# Side-chain replacements in a nanobody against CbiX

The target is the bacterial cobalamin biosynthesis protein CbiX.

Target sequence: MARALIIVDHGSRRPEAHAHLLWIAEQVRQRAPELGVYVAHMELAEPSIDTAIDSCVKDGASEIQVHPLFLVPGHHLTQDIPALIQRSSERHPGVRIRMTDAVGSVADLADLILRTL

Starting nanobody, numbered sequentially along the chain: QVQLVESGGGSVQAGGSLRLSCAASGYTASSYANGWFRQAPGKEREGVAALTVGGSKAYYADSVKGRFTVSLDNAKNTVYLQMNSLKPEDTALYYCAAGRVFGVVRLTPEDYDYWGQGTQVTVSA

Predicted complex (target, then binder):
Amino acid sequence: MARALIIVDHGSRRPEAHAHLLWIAEQVRQRAPELGVYVAHMELAEPSIDTAIDSCVKDGASEIQVHPLFLVPGHHLTQDIPALIQRSSERHPGVRIRMTDAVGSVADLADLILRTL
Amino acid sequence: QVQLVESGGGSVQAGGSLRLSCAASGYTASSYANGWFRQAPGKEREGVAALTVGGSKAYYADSVKGRFTVSLDNAKNTVYLQMNSLKPEDTALYYCAAGRVFGVVRLTPEDYDYWGQGTQVTVSA
Repeated sequence: MARALIIVDHGSRRPEAHAHLLWIAEQVRQRAPELGVYVAHMELAEPSIDTAIDSCVKDGASEIQVHPLFLVPGHHLTQDIPALIQRSSERHPGVRIRMTDAVGSVADLADLILRTL
Repeated sequence: QVQLVESGGGSVQAGGSLRLSCAASGYTASSYANGWFRQAPGKEREGVAALTVGGSKAYYADSVKGRFTVSLDNAKNTVYLQMNSLKPEDTALYYCAAGRVFGVVRLTPEDYDYWGQGTQVTVSA
């Protein structure tokens, strides 16, 4: 596959948090079967962002999009994730990596909230 | 608030030099890929030069390779384009841009999220 998506959360030691991230990833995969979908955590759980990027490249990805599954902006969005991606990209010079907007930053979030009523 | 402000444009005769500046505010320029683009009258916007995140590598369009140099001053949060041996075909509105692109950096406008307003460079024969 040429294109991969990595969905990133903060990470948690709680197994239900990891299971929920995997469920989200499966929902995305079902809707975009041509896209390689991966998960990663900033901390406290495997895999890390570094490991997920390595897996994408090992599986043949040449383009990777990293999506932060965060509701509010913070240090992770502005500094931590970009720094991790930069270091990982140096190990994969033939690969293009983009960081998307966080899920909490998209306008459609309001529509999703309303659909839960 | 993210802002990019270009400066340093002007008129110069062929063979001359100019240095463009792109002052970044509201973000740290070294955390982004930084690019310079230009648009001549009646032409599409084209990529000129780009720096990878952290300023470790530079890429240039073939038409400017060896004449233009892109660089980053972290202390001033400013990206520069040094333009030497200028030619009339370098006449254009020059824009700086920043994007969250890592690894392979292309000179394509679609990879860049933030743009300045542009500074005019005019090179007379």

Every structure and binding outcome here is a computed prediction, with no experimental measurement behind it.

## Charged CDR3 residues facing a target strand

The first step changes the nanobody's R to Y at position 106, in CDR3. In the presence of this replacement, predicted binding to the target appears about the same. R106 lies against the target's R96, bringing like charges together. Tyrosine keeps the contact without the charge, but the nanobody's V104 loses its packing against target V95. Relieving the possible repulsion brings no net gain, so the starting design remains the incumbent, the best design so far.

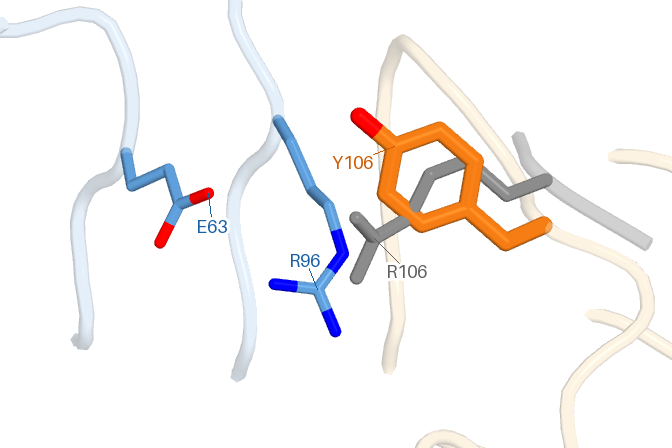
R to Y at position 106 near target E63 and R96, with the old side chain gray, the new one orange and target residues blue. The close-ups each come from a single predicted structure, whose polar contacts are dashed; the text follows the consensus of the predictions, so the two can differ.

The next step changes D to F at position 111. This variant is predicted to bind less strongly than the incumbent and is dropped. D111 forms salt bridges with the target's R96 and R98, whereas the variant cannot be placed reliably on the target. An uncharged ring probably cannot stand in for a carboxylate beside these arginines.

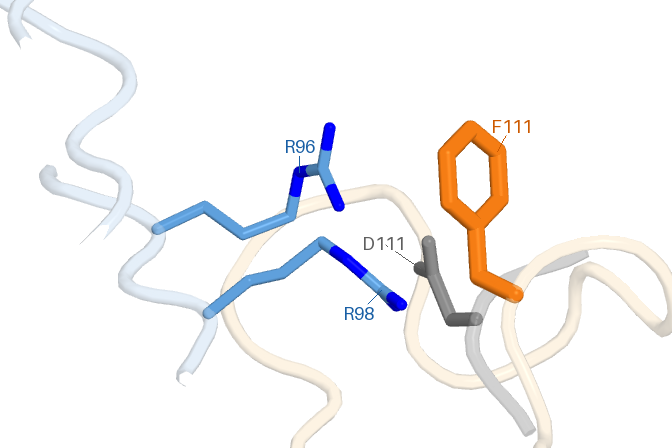
D to F at position 111, laid onto the earlier design's pose, with target R96 and R98.

## CDR3 between the target's helix and strand

With F to I at position 102, the computed affinity is seemingly lower than the incumbent's. F102 rests against P82, I85 and Q86 of a target helix and I97 of the strand, and its backbone hydrogen-bonds to that of I97. The isoleucine variant has no dependable binding geometry and is discarded. Hydrophobicity alone seems insufficient here, perhaps because a shorter, branched side chain cannot span both helix and strand.

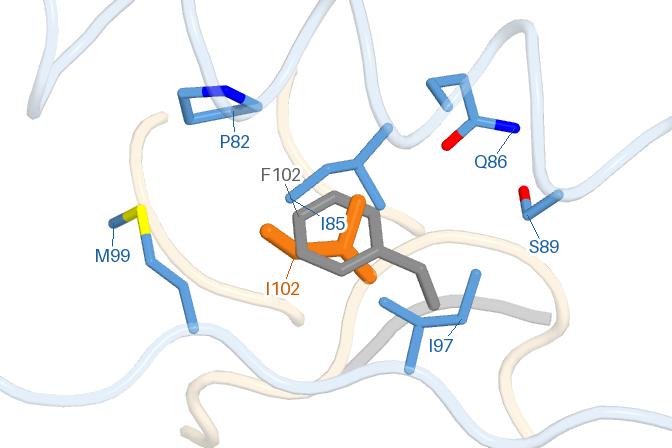
F to I at position 102, among target P82, I85, Q86 and I97.

The following step tries F to Y at position 102, and predicted binding is enhanced. Tyrosine preserves the ring's contacts and the backbone hydrogen bond, while the nanobody's D111 loses its salt bridge to target R98. The added hydroxyl may suit the partly polar surroundings, but the contacts do not explain the gain. The Y102 design becomes the incumbent.

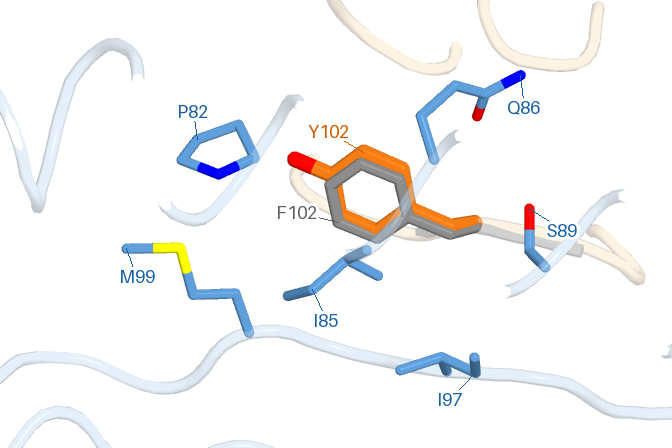
F to Y at position 102, among target P82, I85, Q86 and I97.

In the presence of R to N at position 100, modelled binding appears greatly diminished. In the incumbent, R100 pairs its backbone with target M99, leans on that residue and forms a salt bridge with target D101. Asparagine is shorter and neutral, and the variant finds no convincing placement. Arginine's reach and charge are probably what is missed, and R100 stays.

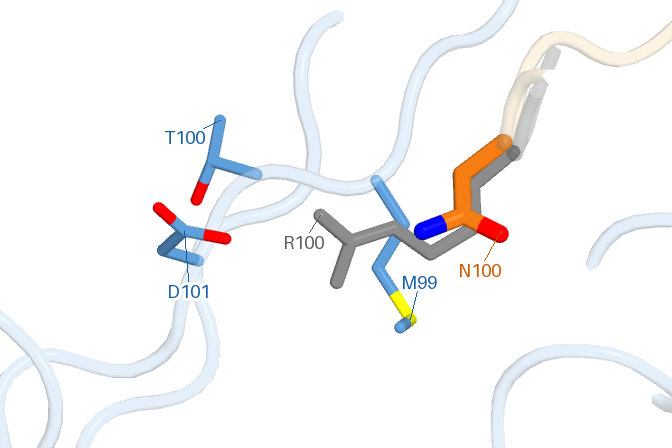
R to N at position 100, beside target M99, T100 and D101.

Next comes G to D at position 103, a variant predicted to bind far less strongly than the incumbent. G103 only grazes the target's S89 and V95, and with aspartate the modelled complex becomes uncertain. Glycine may matter for the room it leaves or for the backbone angles it allows, so it is retained.

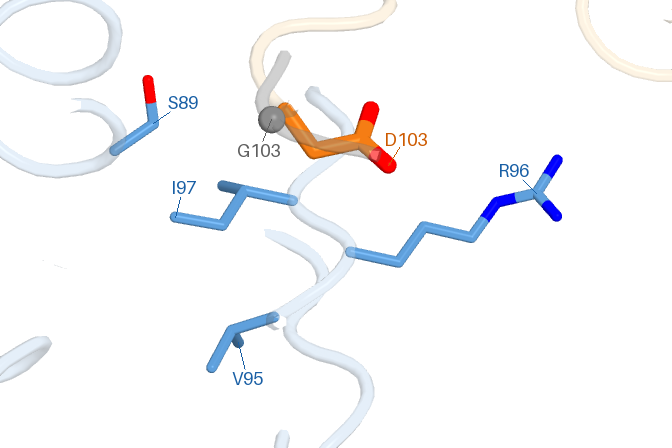
G to D at position 103, near target S89, V95, R96 and I97.

For M in place of Y at position 102, the expected affinity is much lower than the incumbent's. The tyrosine ring contacts target P82, I85, Q86 and I97, but the methionine variant yields no trustworthy arrangement and is set aside. Although long and nonpolar, methionine is flexible and presumably cannot reproduce a broad, rigid face.

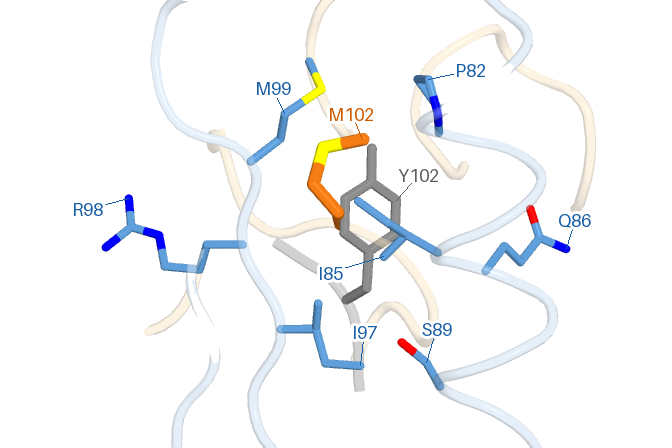
Y to M at position 102, among target P82, I85, Q86, I97 and M99.

Another step makes Y to N at position 102, and predicted binding is sharply diminished. Again no clear bound geometry emerges. A small polar amide is probably a poor cover for the target's I85 and I97, so tyrosine stays.

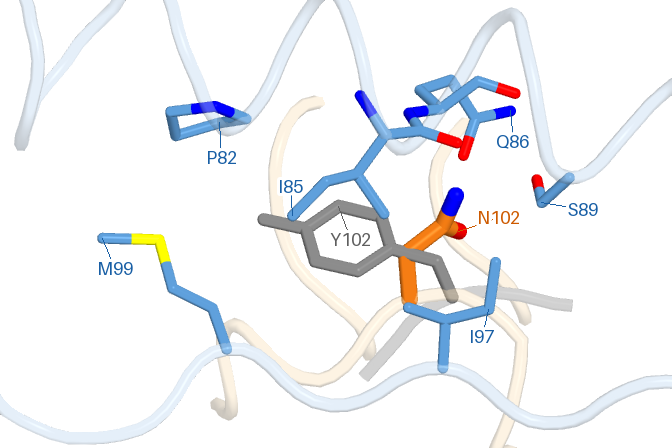
Y to N at position 102, laid onto the earlier design's pose, with target P82, I85, Q86 and I97.

Two replacements now come together, G to I at position 103 and D to E at position 113. In their presence, computed binding appears much weaker. In the incumbent, G103 skims target S89 and V95, and D113 forms a salt bridge with target R98. The variant cannot be positioned with confidence. Isoleucine could crowd the loop, or the longer glutamate could misplace its charge. Their effects cannot be separated, and neither is kept.

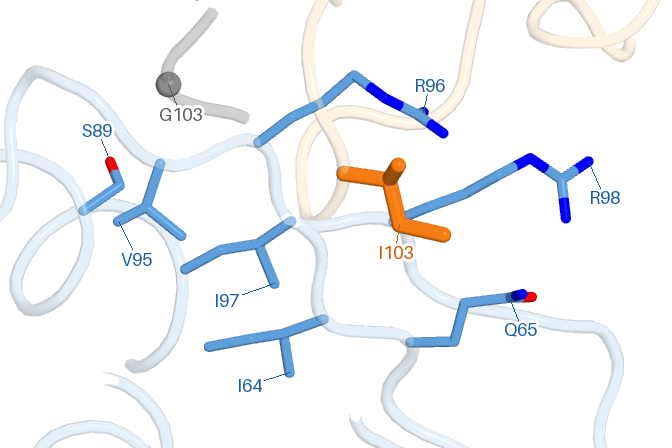
G to I at position 103, laid onto the earlier design's pose, with target residues including S89, V95, R96 and R98.

The next step combines G to T at position 103 with V to W at position 104. This variant is predicted to bind far more weakly than the incumbent. V104 sits against the target's G94, V95 and R96 and makes a backbone hydrogen bond with V95, while the variant has no reliable fit. Extra bulk at either position might push the backbones apart, but neither replacement can be singled out. Both are dropped.

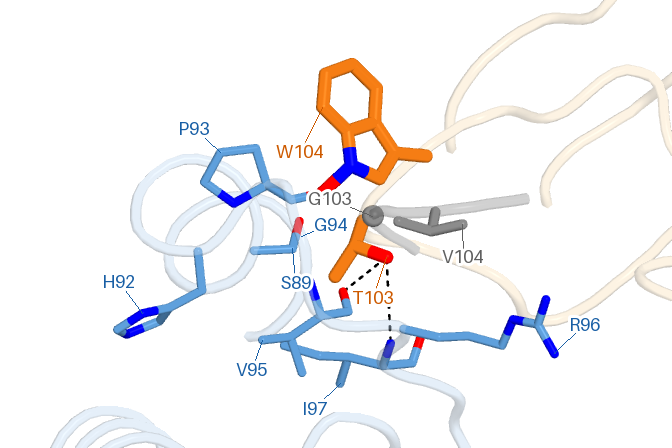
G to T at position 103 and V to W at position 104, near target S89, G94, V95 and R96.

## CDR2, CDR1 and CDR3 across the binding surface

With V to A at position 53, in CDR2, the predicted affinity is seemingly higher than the incumbent's. Alanine touches the target's Q86 just as valine does, and the differences lie elsewhere. In CDR1, S31 and Y32 now meet target P82, and Y32 hydrogen-bonds to the backbone of target T78. In CDR3, V101 loses contact with target R96, Y102 loses contact with target P82, and V104 gives up its backbone bond to target V95.

The smaller side chain may let the nanobody settle with CDR1 closer to the helix. The design carrying A53 and Y102 becomes the incumbent.

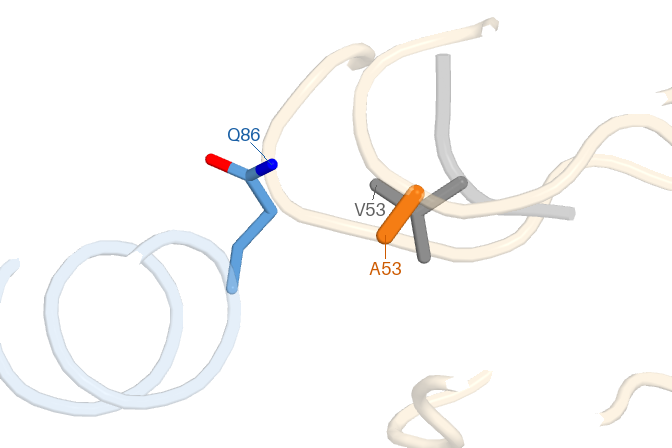
V to A at position 53, beside target Q86.

The following step introduces R to V at position 100, and modelled binding is greatly diminished. R100 lies near the like-charged target R98, but it also pairs with the backbone of target M99 and forms a salt bridge with target D101. The valine variant has no credible placement. As with asparagine, losing the long, positive side chain seems to cost more than any repulsion it relieves, so arginine remains.

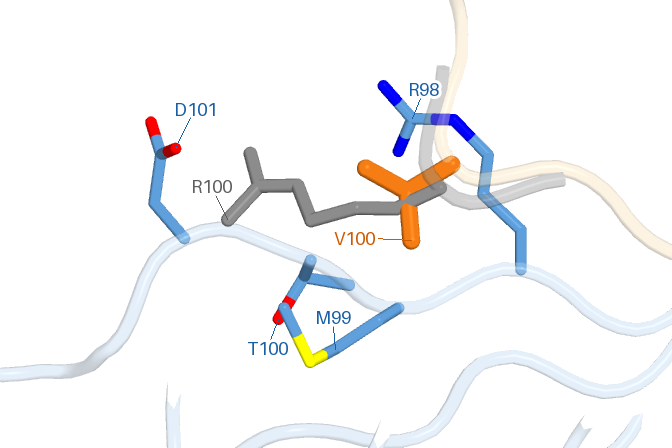
R to V at position 100, beside target R98, M99, T100 and D101.

In the presence of Y to V at position 32, in CDR1, predicted binding appears diminished. Y32 hydrogen-bonds to the target's T78 backbone and rests on its P82, whereas valine makes no lasting contact. The nanobody's S31 also leaves P82.

Elsewhere, A53 gains a hydrogen bond to target Q86 involving the backbone, V101 returns to target R96, and Y102 returns to target P82. These gains apparently do not make up for the tyrosine's ring and hydroxyl, and Y32 is kept.

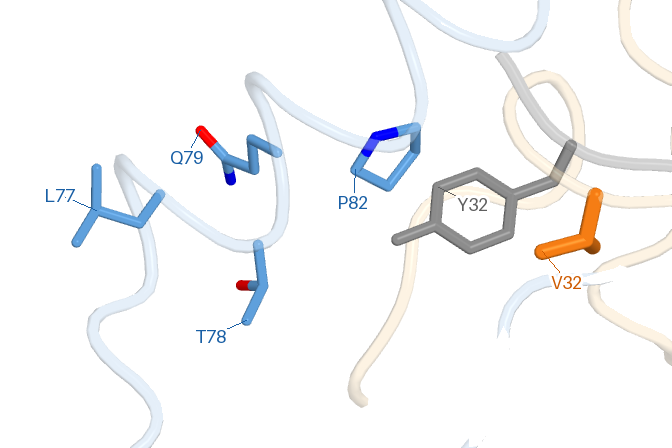
Y to V at position 32, near target L77, T78, Q79 and P82.

Next is Y to H at position 102, a variant expected to bind much less strongly than the incumbent. Y102 now contacts target I85, Q86 and I97 and still bonds to the I97 backbone. With histidine, the complex is poorly defined. Its ring is aromatic but smaller and more polar, which suggests that this site favors the larger, more hydrophobic ring of phenylalanine or tyrosine. The incumbent is unchanged.

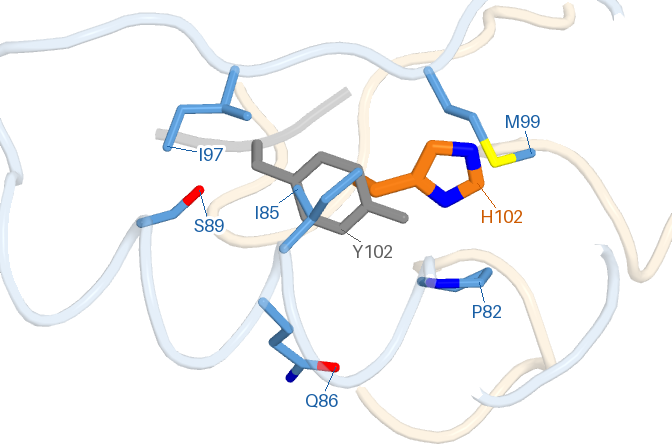
Y to H at position 102, among target P82, I85, Q86 and I97.

For D to Y at position 111, the computed affinity is far below the incumbent's. D111 has a salt bridge with target R96 and a backbone-mediated hydrogen bond with target R98, while the variant cannot be located reliably. Together with the phenylalanine result, this suggests that a bulky neutral ring, even with a hydroxyl, is no substitute for the small acid. D111 stays.

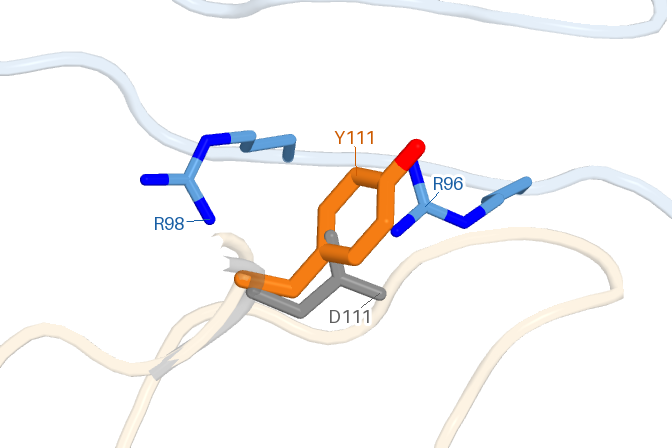
D to Y at position 111, laid onto the earlier design's pose, with target R96 and R98.

A further step revisits G to D at position 103, now with A53 present, and predicted binding is again sharply diminished. Where glycine lightly brushes target S89 and V95, aspartate lies against target R96, and the nanobody's G26 gains a backbone hydrogen bond to target T78. These new contacts do not account for the loss. Crowding or strain in the loop remains a plausible cause, and glycine is retained.

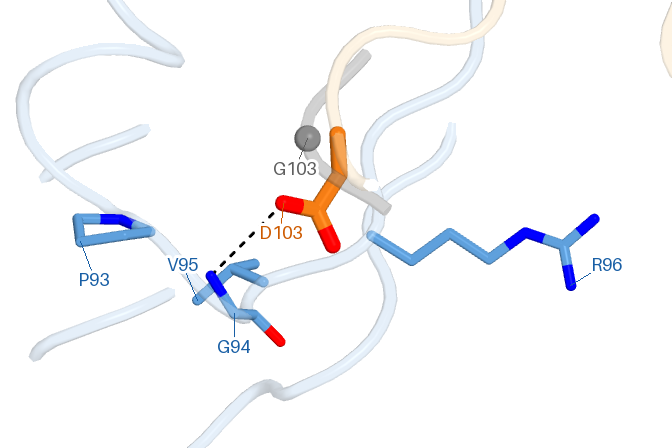
G to D at position 103, near target P93, G94, V95 and R96.

The next step pairs G to Y at position 26 with S to R at position 30, both in CDR1. In their presence, predicted binding appears enhanced. Y26, like the glycine before it, only grazes target T78 and Q79. R30 keeps serine's faint contact with target Q86 and just reaches target E90, while the neighboring S31 gains packing against target A83.

Attraction between R30 and the acidic E90 could help, as could a shift in the loop. The new side chains touch too lightly to settle the matter, and neither is tested alone. Both are carried into the new incumbent.

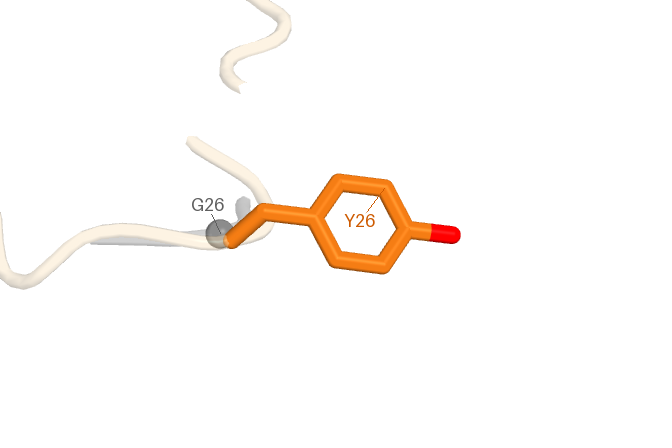
G to Y at position 26, with no target residue close enough to be drawn.

## The interface as a whole

The best design overall carries Y26, R30, A53 and Y102. It is predicted to bind far better than the starting nanobody, although its modelled interface is only moderately confident.

Final sequence: QVQLVESGGGSVQAGGSLRLSCAASYYTARSYANGWFRQAPGKEREGVAALTAGGSKAYYADSVKGRFTVSLDNAKNTVYLQMNSLKPEDTALYYCAAGRVYGVVRLTPEDYDYWGQGTQVTVSA

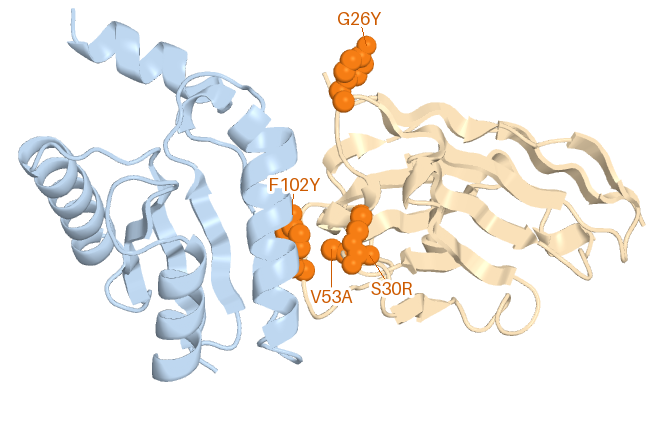
The whole final complex, with the target pale blue, the nanobody pale orange and side chains that differ from the start as orange spheres.

The predictions favor a CDR3 that runs along the target's strand, with R100 and Y102 pairing backbone to backbone with target M99 and I97, and V101 resting on target R96 and R98. Position 102 wants a large aromatic ring against target I85, Q86 and I97, with tyrosine preferred to phenylalanine. Position 100 wants a long, positive side chain that reaches target D101. Aspartate suits position 111 opposite target R96, and D113 offers a similar partner to target R98, though it is never varied alone.

On the helical side, the predictions favor tyrosine at position 32 for target T78 and P82, with S31 against target P82 and A83, and a small alanine at position 53 beside target Q86. Y26 and R30 are supported only as a pair, and position 106 accepts arginine or tyrosine about equally.

The predictions argue against aliphatic or smaller polar side chains at position 102, short neutral ones at 100, aromatic rings at 111 and valine at 32. They also favor leaving glycine at 103, since every variant that replaces it, alone or in combination, is predicted to bind much more weakly.